A nanobody against a helix-turn-helix regulator from Bacillales

A tyrosine sits on a helix, the only aromatic residue in a site made largely of charged side chains. It belongs to our target, a helix-turn-helix transcriptional regulator from Bacillales, and the binder facing it is a nanobody. The structures and binding effects we will discuss are all computed, not measured.

Here is the target: MKIRLKDQGYFEELLIRKGHSKRSFAEAANIGQVTALQIANGDRNPSPRIAKRITEALEVEFDEIFVIEKPACSKA

And here is the starting nanobody: QVQLVESGGALVQPGGSLRLSCAASGFTSPIYAMRWYRQAPGKEREWVAGMLSLSGYTSYEDSVKGRFTISRDDARNTVYLQMNSLKPEDTAVYYCNVESSGNYWGQGTQVTVSS

Numbering runs sequentially along each chain, without an antibody scheme. That tyrosine is the target's Tyr10, and it shares a helix with Glu13, Leu14, Arg17 and Lys18. Lys6 and Asp7 lie in the preceding loop, while Glu61, Asp63 and Glu64 form an acidic patch.

We begin with Tyr32 to Ile in the binder's CDR1, where the tyrosine rests against the target's Arg17. Compared with the starting design, this variant shows essentially no change in predicted affinity. Isoleucine leans on the same arginine, which suggests that the contact needs no aromatic ring. We stay with the starting design.

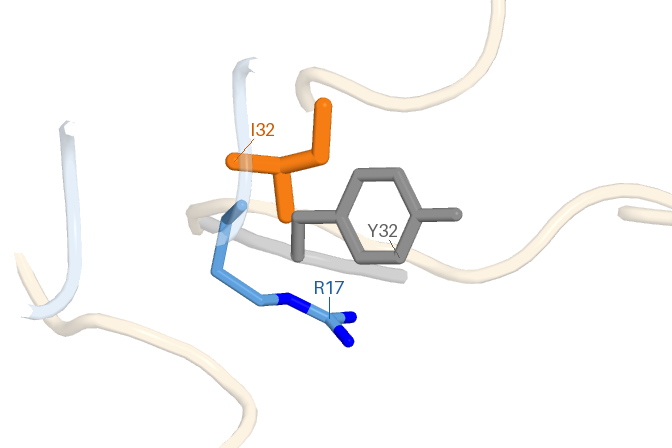
Tyr32 to Ile beside the target's Arg17, with the old side chain in gray, the new one in orange and target residues in blue. These views use one predicted model apiece and draw its polar contacts as dashes; some don't hold up in repeat predictions, and the text doesn't count them.

Next is Arg35 to Gly, also in CDR1. The arginine lies against the target's Glu64 and forms a salt bridge with it. The modelled interface after this substitution is far less stable. No reliable binding arrangement emerges, probably because glycine offers the acidic patch neither charge nor packing. Arg35 stays.

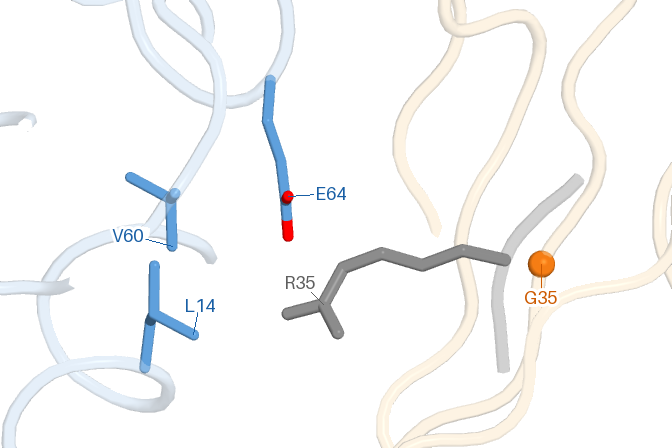
Arg35 to Gly, with the target's Leu14, Val60 and Glu64.

In CDR2, Gly50 to Ala changes a residue that only grazes the target's Tyr10. It leaves the binder's predicted hold tighter. The new methyl group meets the target's Glu64, plausibly filling a small gap, and this becomes the best design so far.

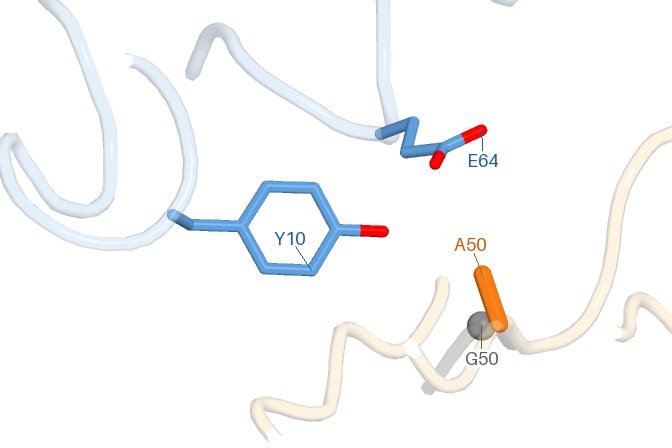
Gly50 to Ala, with the target's Tyr10 and Glu64.

On that background we take Tyr32 to Ile together with Ser53 to Thr in CDR2. The tyrosine contacts the target's Arg17, and the serine hardly reaches its Glu13. With both introduced, binding is predicted to improve. Ile32 keeps the contact with Arg17, which now also forms hydrogen bonds with the binder's Thr53 and the backbone of its Ile31. Since Ile32 alone made little difference earlier, threonine is the likelier contributor, though the two may cooperate. Both are carried forward.

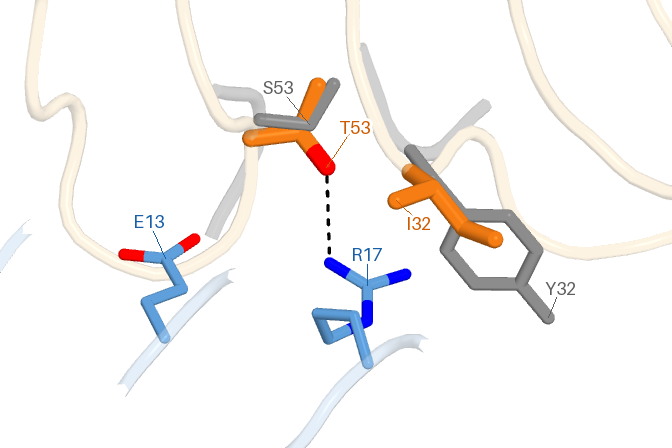
Tyr32 to Ile and Ser53 to Thr, with the target's Glu13 and Arg17.

Now consider Ser55 to Asp. This CDR2 serine hydrogen-bonds to the target's Glu13 through both backbone and side chain. In this variant, predicted binding is much weaker than in the best design so far. The complex has no convincing geometry, and a likely cause is repulsion between the new carboxylate and Glu13. We keep the serine.

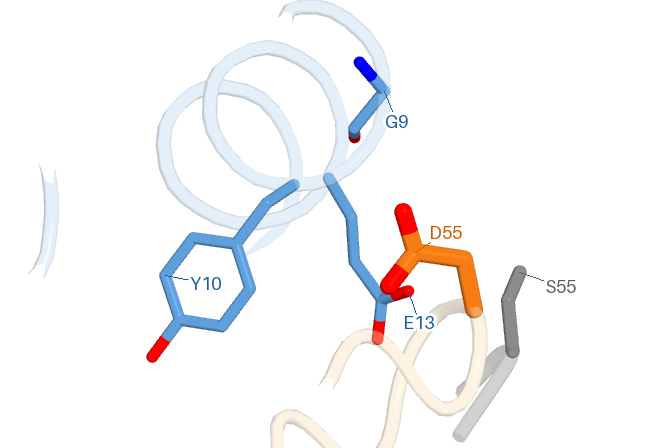
Ser55 to Asp, laid onto the earlier design's pose, with the target's Gly9, Tyr10 and Glu13.

Thr53 to Asn replaces the threonine that hydrogen-bonds to the target's Arg17. Against the best design so far, the binder shows a loss of computed affinity. Asparagine finds no lasting partner, the binder's Ile31 loses its backbone bond to Arg17, and its Leu54 lets go of the target's Glu13. Being polar is apparently not enough, and threonine's branched shape may help position the neighbouring residues. Thr53 remains.

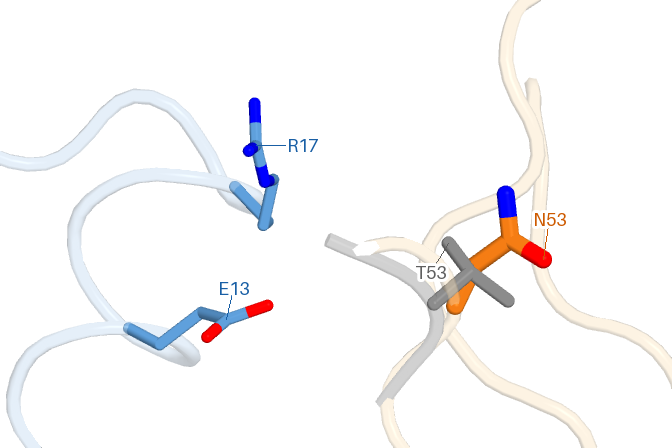
Thr53 to Asn, with the target's Glu13 and Arg17.

At the end of CDR2 comes Ser59 to Pro. The serine touches the target's Tyr10 and Glu64, and hydrogen-bonds to its Lys6 and the Glu64 backbone. The interface is predicted to be more stable afterwards. Proline gives up those hydrogen bonds but keeps the packing, and contacts shift around it. The binder's Thr53 gains a backbone bond to the target's Glu13, Ser55 trades its side-chain bond with Glu13 for contact with Tyr10, and Tyr57 exchanges the target's Gly9 for Lys6. The binder's Ile31 also loses its backbone bond to the target's Arg17. Perhaps the rigid ring holds CDR2 in a better-fitting shape. Pro59 joins the best design so far.

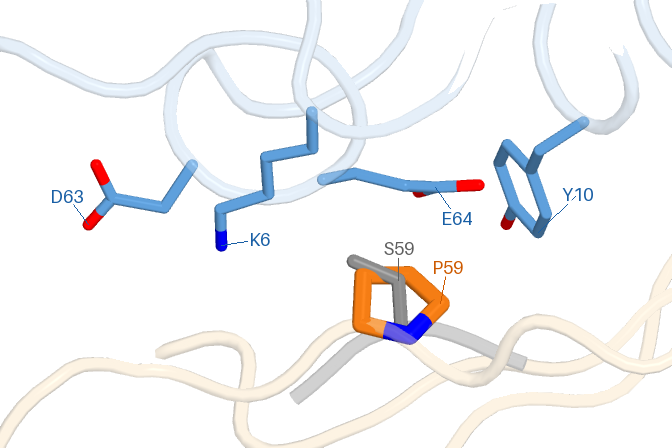
Ser59 to Pro, with the target's Lys6, Tyr10, Asp63 and Glu64.

The next variant pairs Ala50 to Tyr with Glu99 to Ile in CDR3. The alanine sits against the target's Glu64, and the glutamate forms a salt bridge with its Lys18. Together the substitutions leave the predicted hold far looser, with no dependable placement of the binder. Tyrosine may be too large for the space, and isoleucine cannot form the salt bridge, but we cannot separate these effects. Neither is kept.

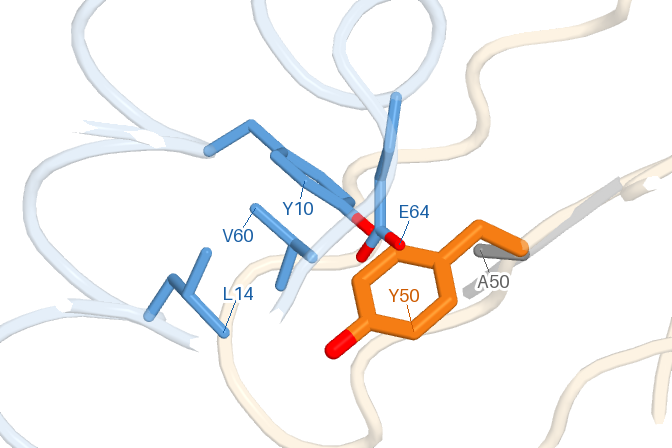
Ala50 to Tyr, laid onto the earlier design's pose, with the target's Tyr10, Leu14, Val60 and Glu64.

Suppose the same residues, facing the target's Glu64 and Lys18, change instead by Ala50 to Pro and Glu99 to Tyr. Binding is then expected to weaken greatly, and again the complex is poorly defined. Proline could distort the binder's strand, the missing charge could be costly, or both. Ala50 and Glu99 stay.

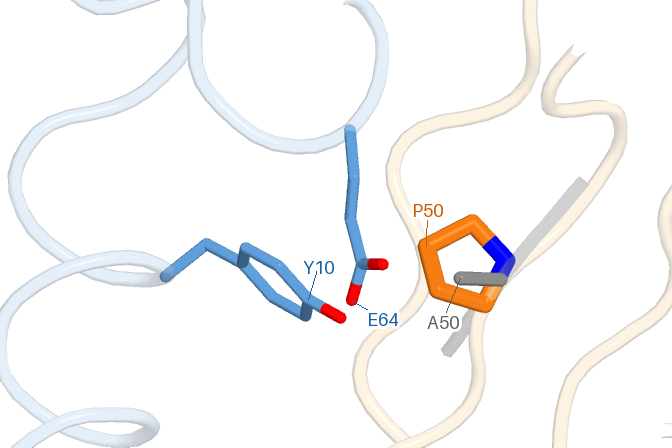
Ala50 to Pro, with the target's Tyr10 and Glu64.

Pro59 to Thr replaces the ring lying against the target's Tyr10 and Glu64. Here the modelled association is much weaker than in the best design so far. Threonine keeps both contacts, regains the hydrogen bond to the Glu64 backbone, and returns the surrounding contacts to much the pattern seen with serine. That suggests backbone shape matters more at this position than a hydroxyl group does, and proline stays.

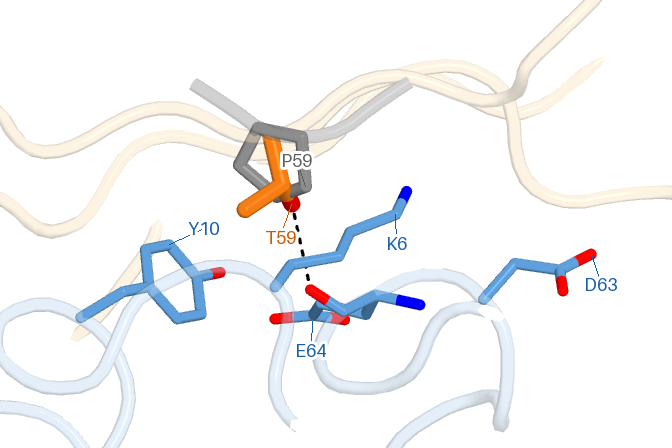
Pro59 to Thr, with the target's Lys6, Tyr10, Asp63 and Glu64.

With Ser55 to Arg, we change a residue that now touches the target's Tyr10 and bonds to its Glu13 through the backbone. This binder shows a large loss of predicted affinity and cannot be placed with any certainty. A positive charge might seem suited to Glu13, yet both arginine and aspartate fare badly, so limited room may be the shared problem. Ser55 is retained.

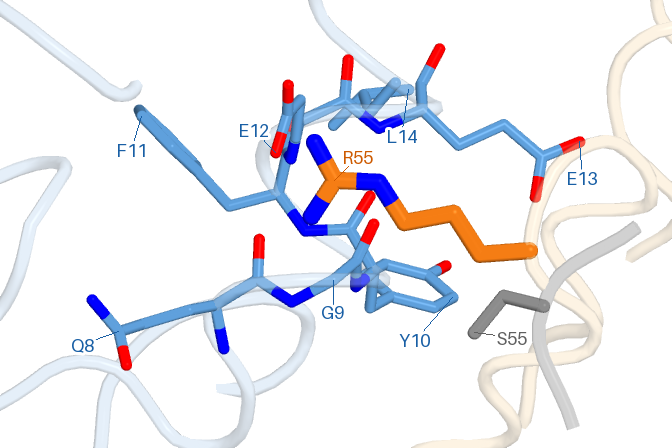
Ser55 to Arg, laid onto the earlier design's pose, with the target's Gln8 through Leu14.

Tyr57 to Ser alters the CDR2 side chain that spans the target's Lys6, Asp7 and Tyr10. The computed interface is far less stable, and no clear binding mode appears. Serine is presumably too short to cover the surface that the ring covers, so we keep the tyrosine.

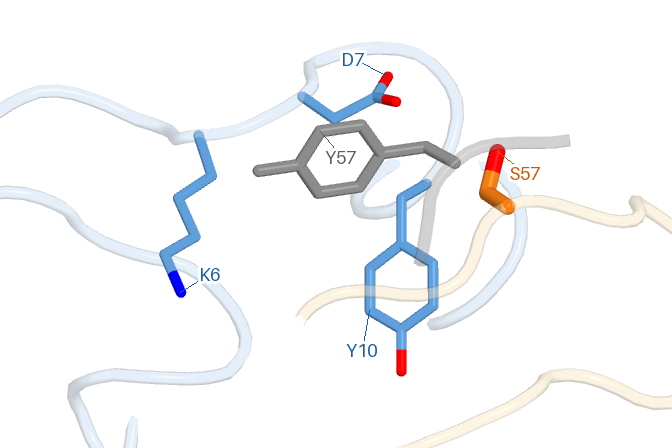
Tyr57 to Ser, with the target's Lys6, Asp7 and Tyr10.

Now take Ile31 to Glu with Pro59 to Tyr. The CDR1 isoleucine only brushes the target's Arg17, while the proline rests on its Tyr10 and Glu64. The pair leaves the expected hold much looser, without a trustworthy bound structure. Tyrosine may crowd the interface, or glutamate may disturb CDR1. Neither can be singled out, and both are set aside.

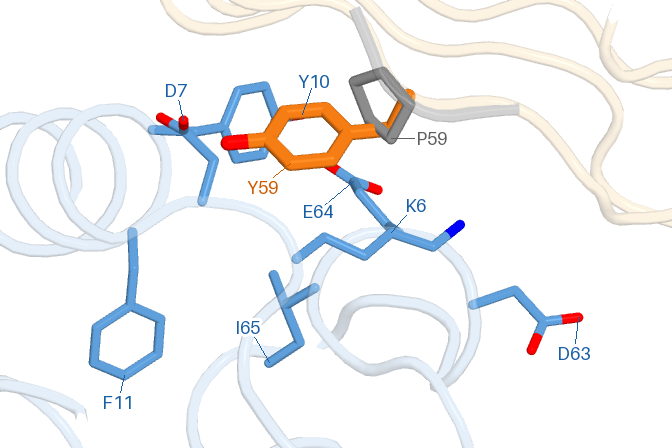
Pro59 to Tyr, laid onto the earlier design's pose, with target residues including Lys6, Tyr10, Asp63 and Glu64.

Another variant combines Ile31 to Glu with Ile32 to Asp. The first isoleucine skims the target's Arg17, and the second lies against it. If both acids are introduced, binding is predicted to weaken sharply. The binder finds no settled position, despite the chance of a salt bridge. Arg17 may serve better as a packing surface here, or the adjacent negative charges may unsettle the loop. Both isoleucines stay.

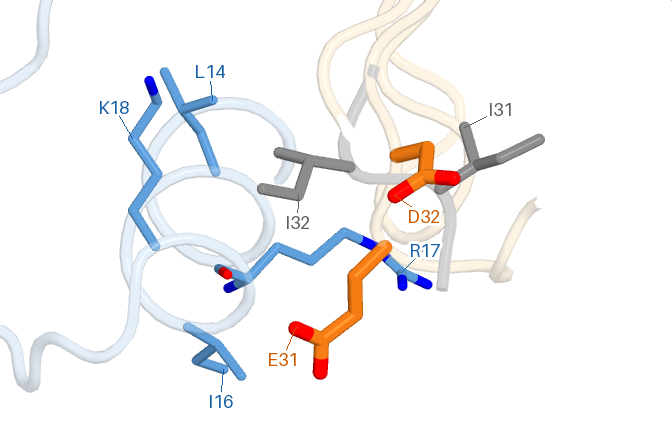
Ile31 to Glu and Ile32 to Asp, laid onto the earlier design's pose, with the target's Leu14, Ile16, Arg17 and Lys18.

Tyr57 to Met returns us to the ring covering the target's Lys6, Asp7 and Tyr10. In this variant, computed binding is far weaker than in the best design so far, and the complex is again uncertain. Neither a small polar residue nor a flexible hydrophobic one stands in for tyrosine, which points to a need for its broad, flat ring. Tyr57 remains.

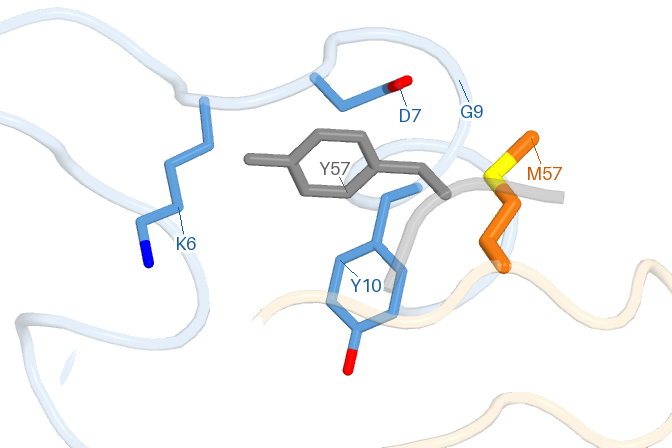
Tyr57 to Met, with the target's Lys6, Asp7, Gly9 and Tyr10.

Ile32 to Met exchanges the side chain resting on the target's Arg17. The predicted interface is much less stable. Methionine still touches Arg17, so the contacts do not explain the result. One possibility is that it is too flexible, where isoleucine and tyrosine both present a firmer surface. We keep Ile32.

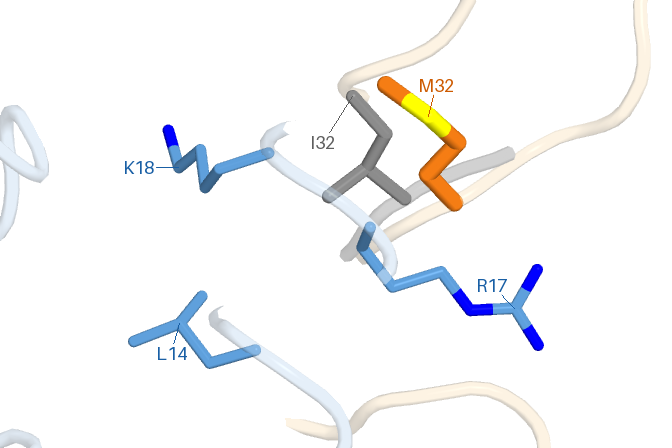
Ile32 to Met, with the target's Leu14, Arg17 and Lys18.

The best design overall therefore carries Tyr32 to Ile, Gly50 to Ala, Ser53 to Thr and Ser59 to Pro. It is predicted to bind far better than the starting nanobody, although confidence in its modelled interface is only moderate.

Here is its sequence: QVQLVESGGALVQPGGSLRLSCAASGFTSPIIAMRWYRQAPGKEREWVAAMLTLSGYTPYEDSVKGRFTISRDDARNTVYLQMNSLKPEDTAVYYCNVESSGNYWGQGTQVTVSS

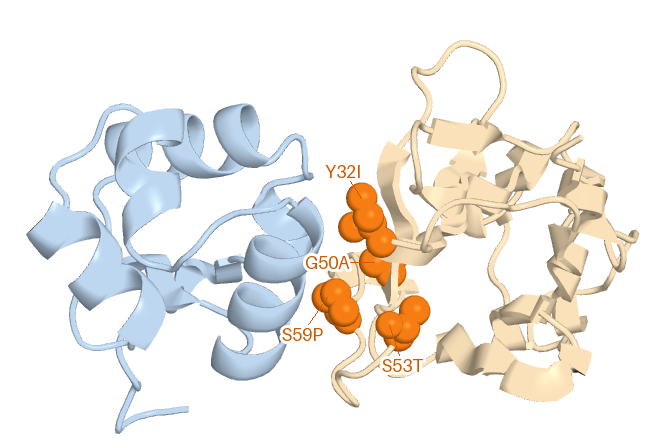
The whole final complex, with the target in pale blue, the binder in pale orange and the side chains that differ from the start as orange spheres.

So what does this target want from a binder? The predictions favor a closely fitted CDR2 around the target's Tyr10, Glu13 and Glu64. On the binder, that means a small alanine at 50, a threonine at 53 to hydrogen-bond with the target's Glu13 and Arg17, a compact serine at 55, an aromatic ring at 57 and a rigid proline at 59. Beside this loop they favor isoleucine at 32 against the target's Arg17, and complementary charges, with the binder's Arg35 meeting the target's Glu64 and its Glu99 meeting the target's Lys18, though Glu99 is never changed alone. The binder's Trp47, Leu52, Leu54 and Tyr60 also make contact, but go untested.

The predictions disfavor removing the binder's Arg35 or the ring at 57, and putting charged residues at 55, asparagine at 53, threonine at 59 or methionine at 32. Paired substitutions warn more tentatively against acids at 31 and 32, tyrosine or proline at 50, and tyrosine at 59. Even on so charged a surface, they favor a charge or a hydrogen bond only where the side chain's shape also fits.